Interviewer: What is the target?

Designer: It is CutA, a bacterial divalent-cation tolerance protein. The site combines helix and strand residues with loops, and offers exposed backbone, charged groups and aromatic rings.

Interviewer: The target sequence is: MDAIIQVTTTGDSKEMMEKIGRIIVEQRLASCAQVGGPIKSIYRWKGKIEETEEWVCILKSTKVHYEDIQKKIRELHSYEVPEIVSIEIDRALPDYERWVRDETENHR

The binder is a nanobody, numbered sequentially rather than by an antibody scheme, and it starts as: QVQLQESGGGLVQAGGSLRLSCAASGNTFSDRSMGWYRQAPGKEREFVAAIKSDGSTNYADSVKGRFTISRDNAKNTVYLQMNSLKPEDTAVYYCASIGPAYWGQGTQVTVSS

Computed backbone of the complex, before any changes:
């Protein structure tokens, strides 16, 4: 049984995060996209601490779709090396898990 | 660390063209994604176009087919060719080094009917 996953990406444009989420859901690569922000991103870059404002796109899908999701995000994202990370969802409400699977099954 | 200088803005009639330039100085240009953003009065800044180090490009839907972003790594310069300009393209256009972001001062583009 293929695991359900959460994929997270971030960027400096709310419009871009919304576009990514919309396209991925429309193509049935994810059951939903949740866009939030702004967030404060704090990171070390070339020896200096940088702080920027970003937006987050969170996707619910199944593990079999991860590589297609990553490819689509890279095509749409403006960053050279965007954050694209996945975690497996250990437990979910059974009806929610079924819905996630149903909404991503028709991709084939 | 990166200094960005835009040029090429101005007044143009609808249907016309402009080419914006952004000269980068400081650290390496060639390994960075570069882009253009714009901000019209009373609106939030919006993404226009980006070009990655490998030459791949992304455009906002509102400009796709009319605008072309390009880069010349030998000159540390990124360009935005803007064709078929519309009054709604009127904005201050900003060059940016994307992720982490560095910004230029902006150049005004005004498109009259």
């Amino acid at each position: 049984m293929d695991a359900i996953i959460q994929v997270t990406t971030t960027g400096d444009s709310k419009e871009m995060m919304e576009k990514i989420g919309r396209i991925i859901v429309e193509q049935r690569l994810a059951s939903c996209a949740q866009v939030g922000g702004p967030i404060k991103s704090i990171y070390r870059w070339k020896g200096k601490i940088e702080e920027t404002e970003e937006w987050v796109c969170i996707l619910k899908s199944t593990k079999v779709h991860y590589e297609d999701i990553q490819k689509k995000i890279r095509e749409l994202h403006s960053y050279e090396v965007p954050e694209i990370v996945s975690i497996e969802i250990d437990r979910a409400l059974p009806d929610y898990e079924r819905w996630v699977r149903d909404e991503t099954e028709n991709h084939r | 660390q990166v200094q960005l200088q835009e040029s090429g803005g101005g007044l143009v009639q609808a249907g016309g063209s402009l080419r914006l330039s952004c000269a980068a100085s400081g650290n390496t240009f060639s390994d960075r994604s570069m882009g253009w953003y714009r901000q019209a009065p009373g609106k939030e800044r919006e993404f226009v176009a980006a070009i990655k180090s490998d030459g791949s490009t992304n455009y906002a839907d509102s400009v796709k087919g009319r605008f072309t972003i390009s880069r010349d790594n030998a000159k540390n310069t990124v360009y935005l060719q803007m064709n078929s300009l519309k009054p709604e393209d009127t904005a201050v256009y900003y060059c940016a080094s994307i992720g982490p972001a560095y910004w230029g001062q902006g150049t005004q583009v005004t498109v009259s009917s």

How should we read the results?

Designer: Every structure and outcome is computed, and none is measured. Each candidate is compared with the baseline, meaning the best design up to that point.

Interviewer: Assume D31N is introduced in the binder's CDR1. Is binding predicted to drop?

Designer: No, it is predicted to stay about level. Both aspartate and asparagine only graze the target's E80, so removing the negative charge seems to matter little at that distance. The baseline stays.

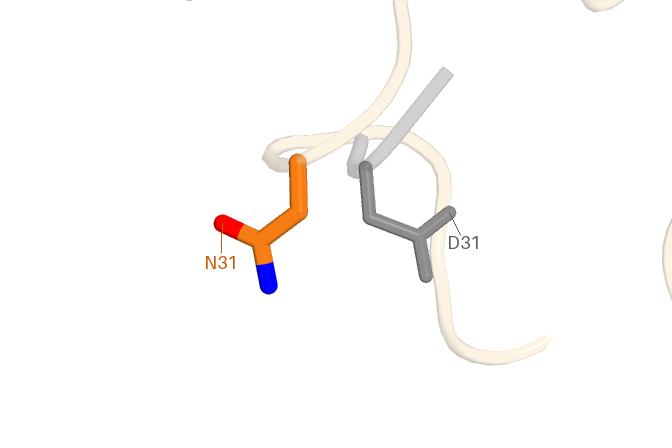
D31N in close-up, with the old side chain gray and the new one orange; target residues, blue in these views, are too distant to appear here. In every panel, a dashed line is a polar contact in that particular model; the discussion ignores those that don't recur across predictions.

Interviewer: What's the likely effect of N58V, in CDR2?

Designer: Likely a large gain in binding. The asparagine hydrogen-bonds to the backbone of the target's E75, whereas valine packs against the neighboring helix residue, L76. Covering a leucine with a small nonpolar side chain is probably worth more than that hydrogen bond, which has to compete with water. This candidate becomes the baseline.

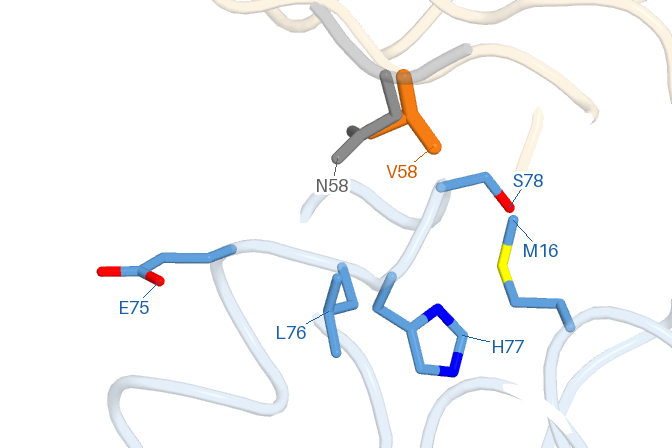
N58V, shown with target residues M16, E75, L76, H77 and S78.

Interviewer: In which direction does A50Q, also in CDR2, push binding?

Designer: Sharply downward, in the prediction. The alanine's methyl group rests against the target's S78, and with glutamine there is no reliable bound arrangement to inspect. I infer that the space is too tight for a long, polar side chain. We keep A50.

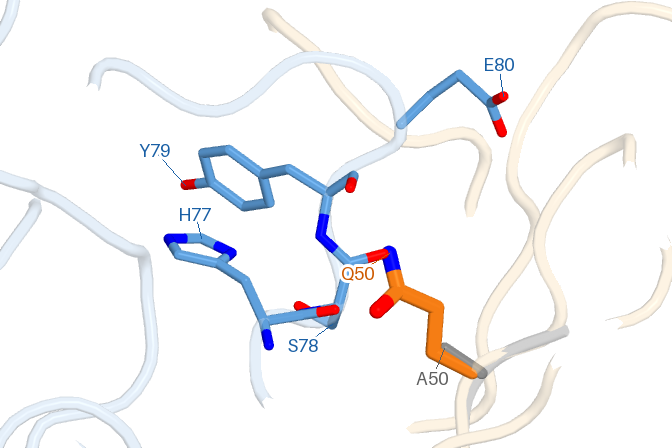
A50Q laid onto the earlier design's pose, with target residues H77, S78, Y79 and E80.

Interviewer: Would you tag the Y59G candidate as better, worse or a tie?

Designer: A predicted tie. This CDR2 position only brushes the target's K19, with either tyrosine or glycine. Even an entire aromatic ring can apparently go when it lies at the edge of the interface. The baseline keeps its tyrosine.

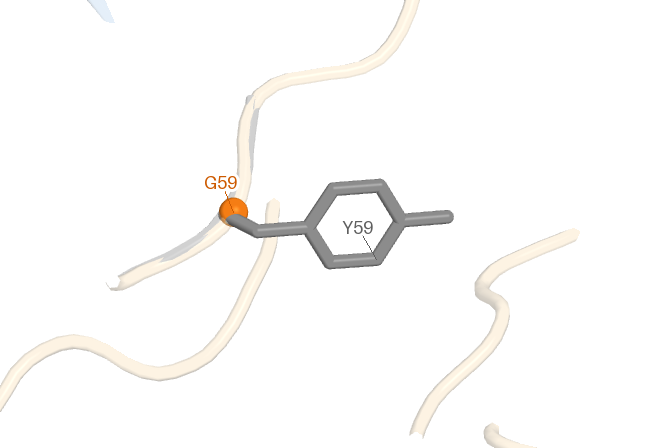
Y59G, with no target residue near enough to be drawn.

Interviewer: True or false: relative to the baseline, I98L in CDR3 would favor binding.

Designer: False; it is predicted to disfavor binding. Isoleucine packs against the target's Y79, while leucine lies against S78 instead. The binder's S33 gains hydrogen bonds to the target's E80, but the candidate still falls behind. The two side chains are equal in size, so isoleucine's branching near the backbone probably suits the tyrosine ring better. I98 stays.

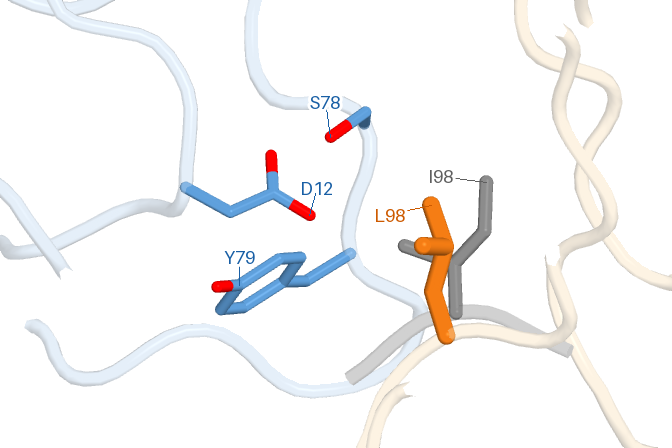
I98L, shown with target residues D12, S78 and Y79.

Interviewer: Is G99N, next door in CDR3, likely to hurt the interaction?

Designer: No, it is predicted to help. Glycine has no side chain and hardly reaches the target's Y79, whereas asparagine packs against it. A flat amide can sit well against an aromatic ring, and that added contact plausibly explains the gain. The baseline now carries both V58 and N99.

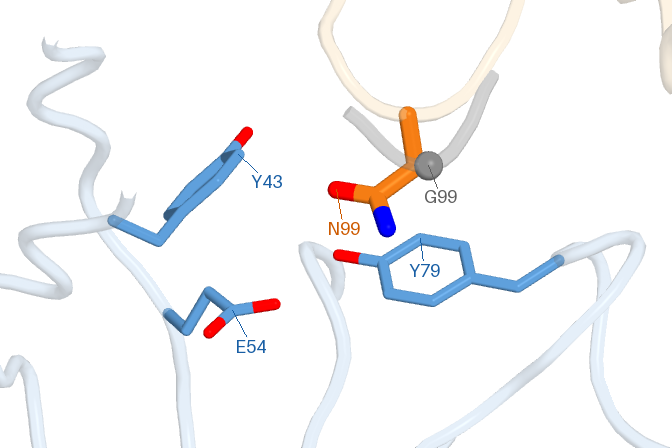
G99N, shown with target residues Y43, E54 and Y79.

Interviewer: Suppose V58Y is introduced. Is binding predicted to drop?

Designer: Yes, and steeply. Like valine, tyrosine packs against the target's L76, and it adds contact with H77 and S78 and a hydrogen bond to the E75 backbone. But the binder's F47 moves from the target's S78 to S13, and the binder's S33 trades its packing and backbone hydrogen bond with E80 for different hydrogen bonds to that residue. The bulky ring seems to make its contacts by disturbing the surrounding fit. V58 stays.

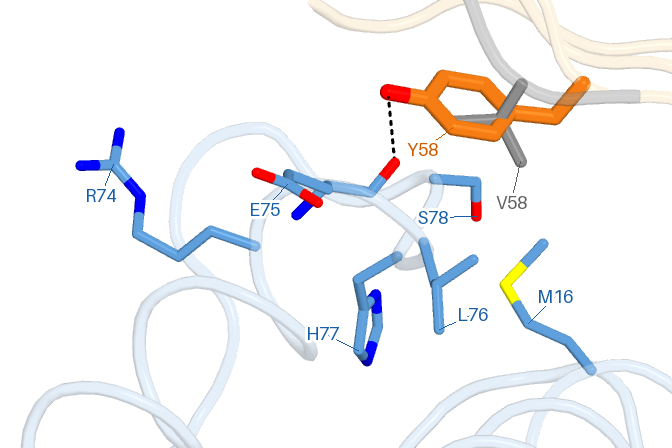
V58Y, shown with target residues M16, R74, E75, L76, H77 and S78.

Interviewer: What effect would you expect from K52H, in CDR2?

Designer: A large predicted loss in binding. The lysine packs along the target's S78 and hydrogen-bonds to the backbone of R74 and H77, near the end of a helix, where carbonyl groups tend to welcome a positive charge. The histidine candidate yields no trustworthy complex. Being shorter and mostly neutral, histidine probably cannot take over that role, so K52 remains.

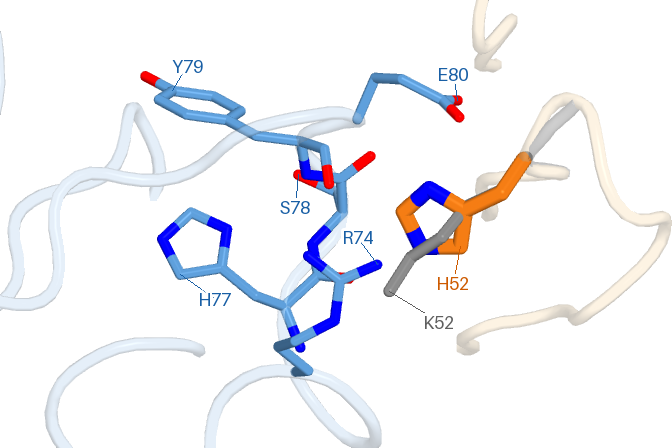
K52H placed on the earlier design's pose, with target residues R74, H77, S78, Y79 and E80.

Interviewer: Which way does D31T push binding?

Designer: Nowhere much; predicted binding stays put. Threonine, like the aspartate it replaces, makes only glancing contact with the target's E80. Together with D31N, this suggests that the position is tolerant of small polar residues. The baseline is unchanged.

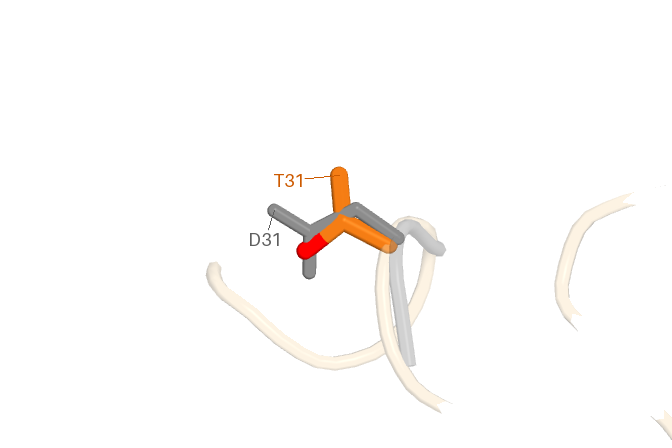
D31T, with no target residue close enough to show.

Interviewer: Better, worse or a tie for V58N?

Designer: Worse, by the prediction. This substitution restores the starting residue, now with N99 present. Packing against the target's L76 gives way to hydrogen bonds with the backbone of E75 and L76, and the binder's S33 loses its backbone hydrogen bond to the target's E80. Again, compact nonpolar contact appears to serve this spot better than polar contact. We keep valine.

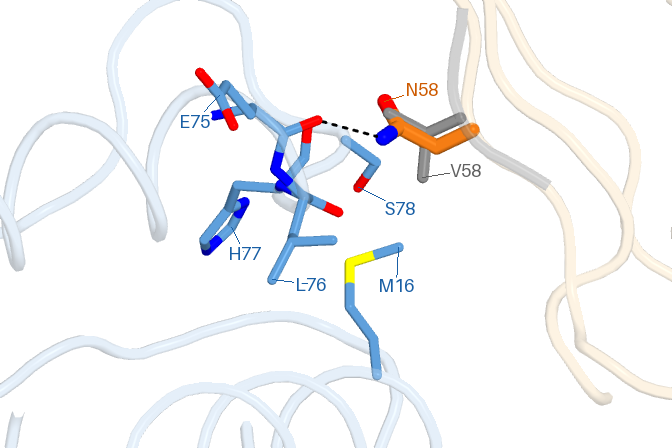
V58N, shown with target residues M16, E75, L76, H77 and S78.

Interviewer: True or false: S33P, in CDR1, would favor binding over the baseline.

Designer: False; it is predicted to disfavor binding strongly. The serine hydrogen-bonds to the backbone of the target's S78, uses its own backbone to bond to E80, and packs against E80 too. Proline keeps only the packing. It has neither a hydroxyl nor a backbone NH to donate, which is a likely reason for the loss. S33 stays.

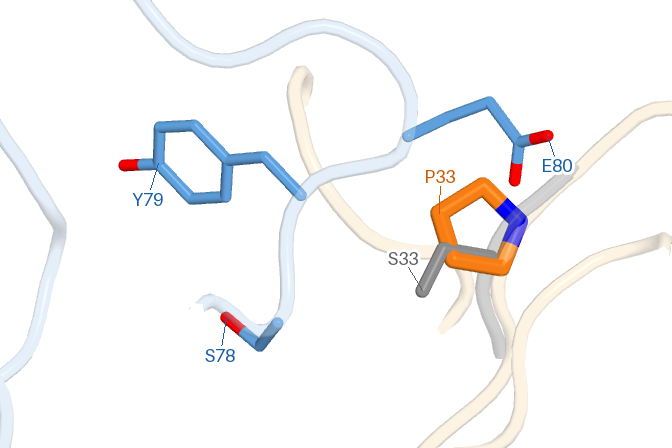
S33P, shown with target residues S78, Y79 and E80.

Interviewer: Is T28W, also in CDR1, likely to hurt the interaction?

Designer: No, the predicted interaction stays about the same. Threonine scarcely reaches the target's K46, and tryptophan finds no consistent contact with the target at all. A large ring presumably adds little without a surface to rest on. The baseline keeps T28.

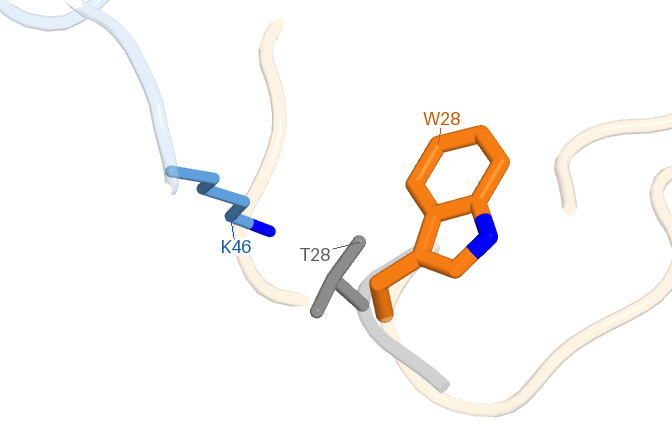
T28W, shown with target residue K46.

Interviewer: Assume K52Y goes in. Is binding predicted to drop?

Designer: Yes, a large drop is predicted. The candidate has no dependable bound pose, so its contacts cannot be read. Tyrosine is long and can donate a hydrogen bond, but its rigid, uncharged ring is probably a poor stand-in for lysine reaching past the target's S78 to the R74 and H77 backbone. Lysine stays.

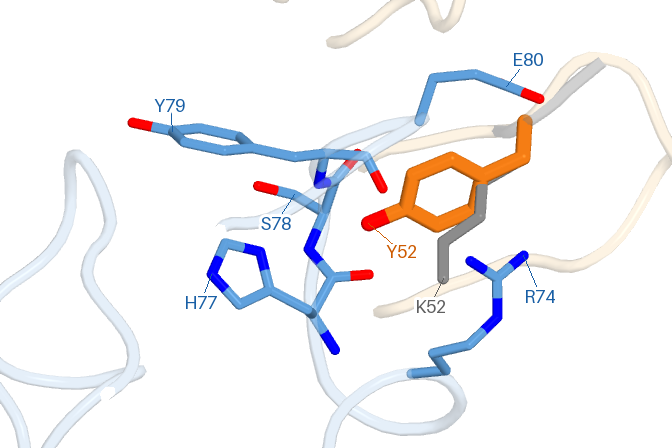
K52Y overlaid on the earlier design's pose, with target residues R74, H77, S78, Y79 and E80.

Interviewer: What's the likely effect of N99T?

Designer: Likely a loss in binding. Asparagine sits against the target's Y79, while threonine only skims Y79 and W45. Since glycine also falls short here, having a small polar side chain seems insufficient, and the amide's reach and shape may be what count. N99 is retained.

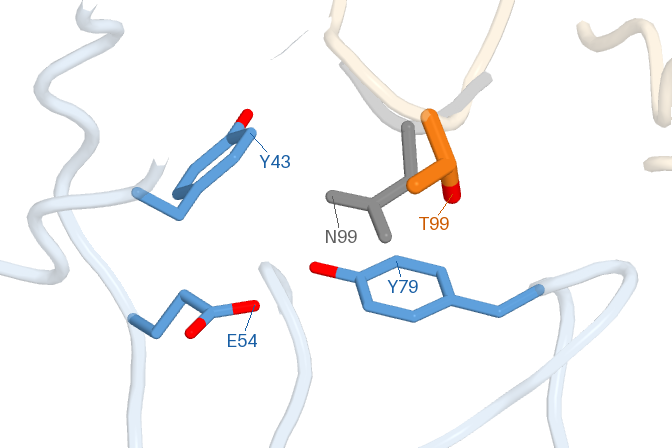
N99T, shown with target residues Y43, E54 and Y79.

Interviewer: In which direction does P100M, in CDR3, move binding?

Designer: Downward, as modelled. Proline nestles against the target's Y43, W45 and E50, all on strands. Methionine keeps only W45, though the binder's I98 picks up contact with the target's S78. Proline's compact ring often packs well on aromatic faces and also stiffens a loop, and a flexible chain may lose both benefits. P100 stays.

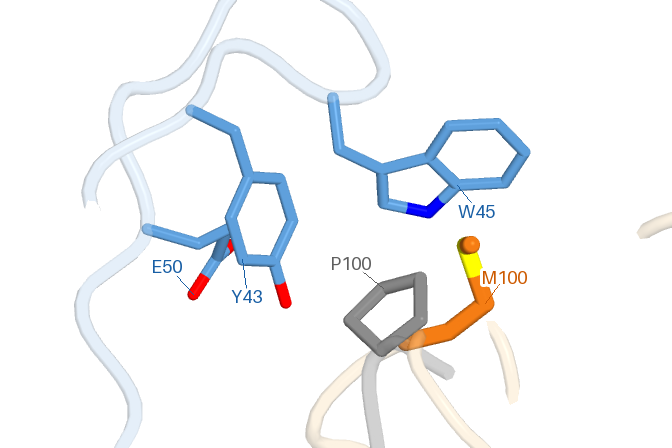
P100M, shown with target residues Y43, W45 and E50.

Interviewer: How would you tag K52Q: better, worse or a tie?

Designer: Much worse, in the prediction. Glutamine is flexible and can donate hydrogen bonds, yet it too gives no credible complex. Histidine, tyrosine and glutamine all lack lysine's long, positively charged arm, which suggests that the target's R74 and H77 backbone calls for it. These substitutions cannot separate charge from shape. We keep K52.

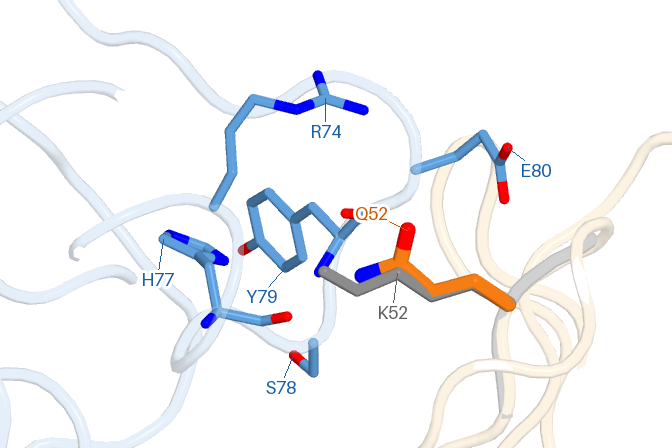
K52Q set onto the earlier design's pose, with target residues R74, H77, S78, Y79 and E80.

Interviewer: True or false: P100I would favor binding relative to the baseline.

Designer: False; weaker binding is predicted. Like methionine, isoleucine holds on to the target's W45 but loses proline's packing with Y43 and E50, while the binder's I98 gains contact with the target's S78. Nonpolar character alone does not appear to be enough. Proline remains.

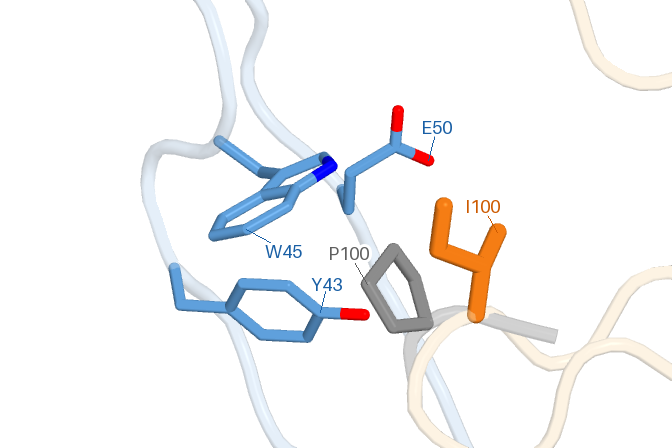
P100I, shown with target residues Y43, W45 and E50.

Interviewer: Is P100Y likely to hurt the interaction?

Designer: Yes, it is predicted to hurt. Tyrosine loses the packing against the target's W45 and only grazes Y43 and E50, and the binder's I98 again meets the target's S78. An aromatic patch need not favor an aromatic partner; all the replacements here point toward proline's particular shape or backbone restraint. The baseline stands.

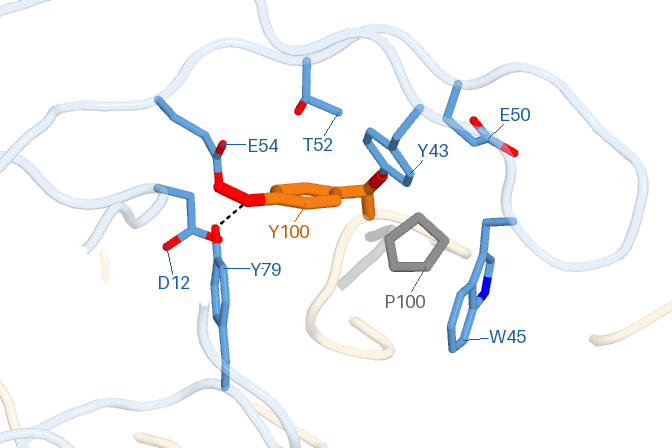
P100Y, shown with target residues D12, Y43, W45, E50, T52, E54 and Y79.

Interviewer: Which design comes out best overall?

Designer: The one carrying N58V and G99N. It is predicted to bind far better than the start, and its interface is modelled with confidence. Its sequence is: QVQLQESGGGLVQAGGSLRLSCAASGNTFSDRSMGWYRQAPGKEREFVAAIKSDGSTVYADSVKGRFTISRDNAKNTVYLQMNSLKPEDTAVYYCASINPAYWGQGTQVTVSS

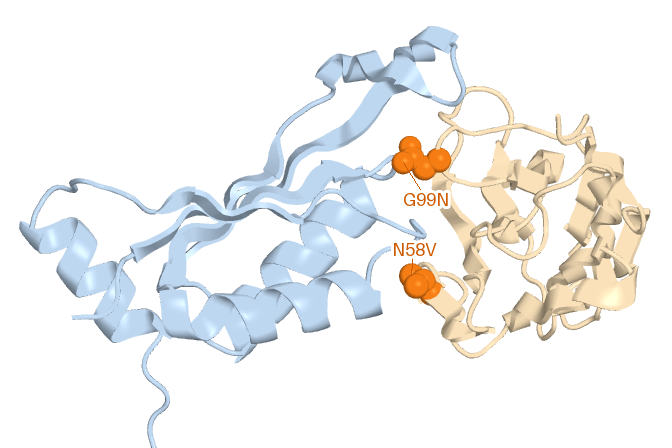
The whole final complex, with the target pale blue, the binder pale orange and the side chains that differ from the start as orange spheres.

Interviewer: So what does this target want from a binder?

Designer: The predictions favor a close fit around the target's stretch from R74 to E80. On the binder, that means a lysine at 52 to reach the backbone of R74 and H77, a serine at 33 to hydrogen-bond with S78 and E80, a small alanine at 50 against S78, and a compact nonpolar valine at 58 against L76. In CDR3, they favor isoleucine at 98 and asparagine at 99 against the target's Y79, and proline at 100 against Y43, W45 and E50.

Other modelled contacts go untested by substitution. The binder's S53 hydrogen-bonds to the target's E80, and in the framework, Y37 bonds to the target's D12, F47 packs against M16 and S78, and D61 forms a salt bridge with K19.

The substitutions at the binder's peripheral positions 28, 31 and 59 make little predicted difference. The predictions argue against bulk at 50 or 58, proline at 33, and replacing K52 or P100, and they favor keeping the CDR3 packing on the target's Y79 over extra contacts gained at its expense.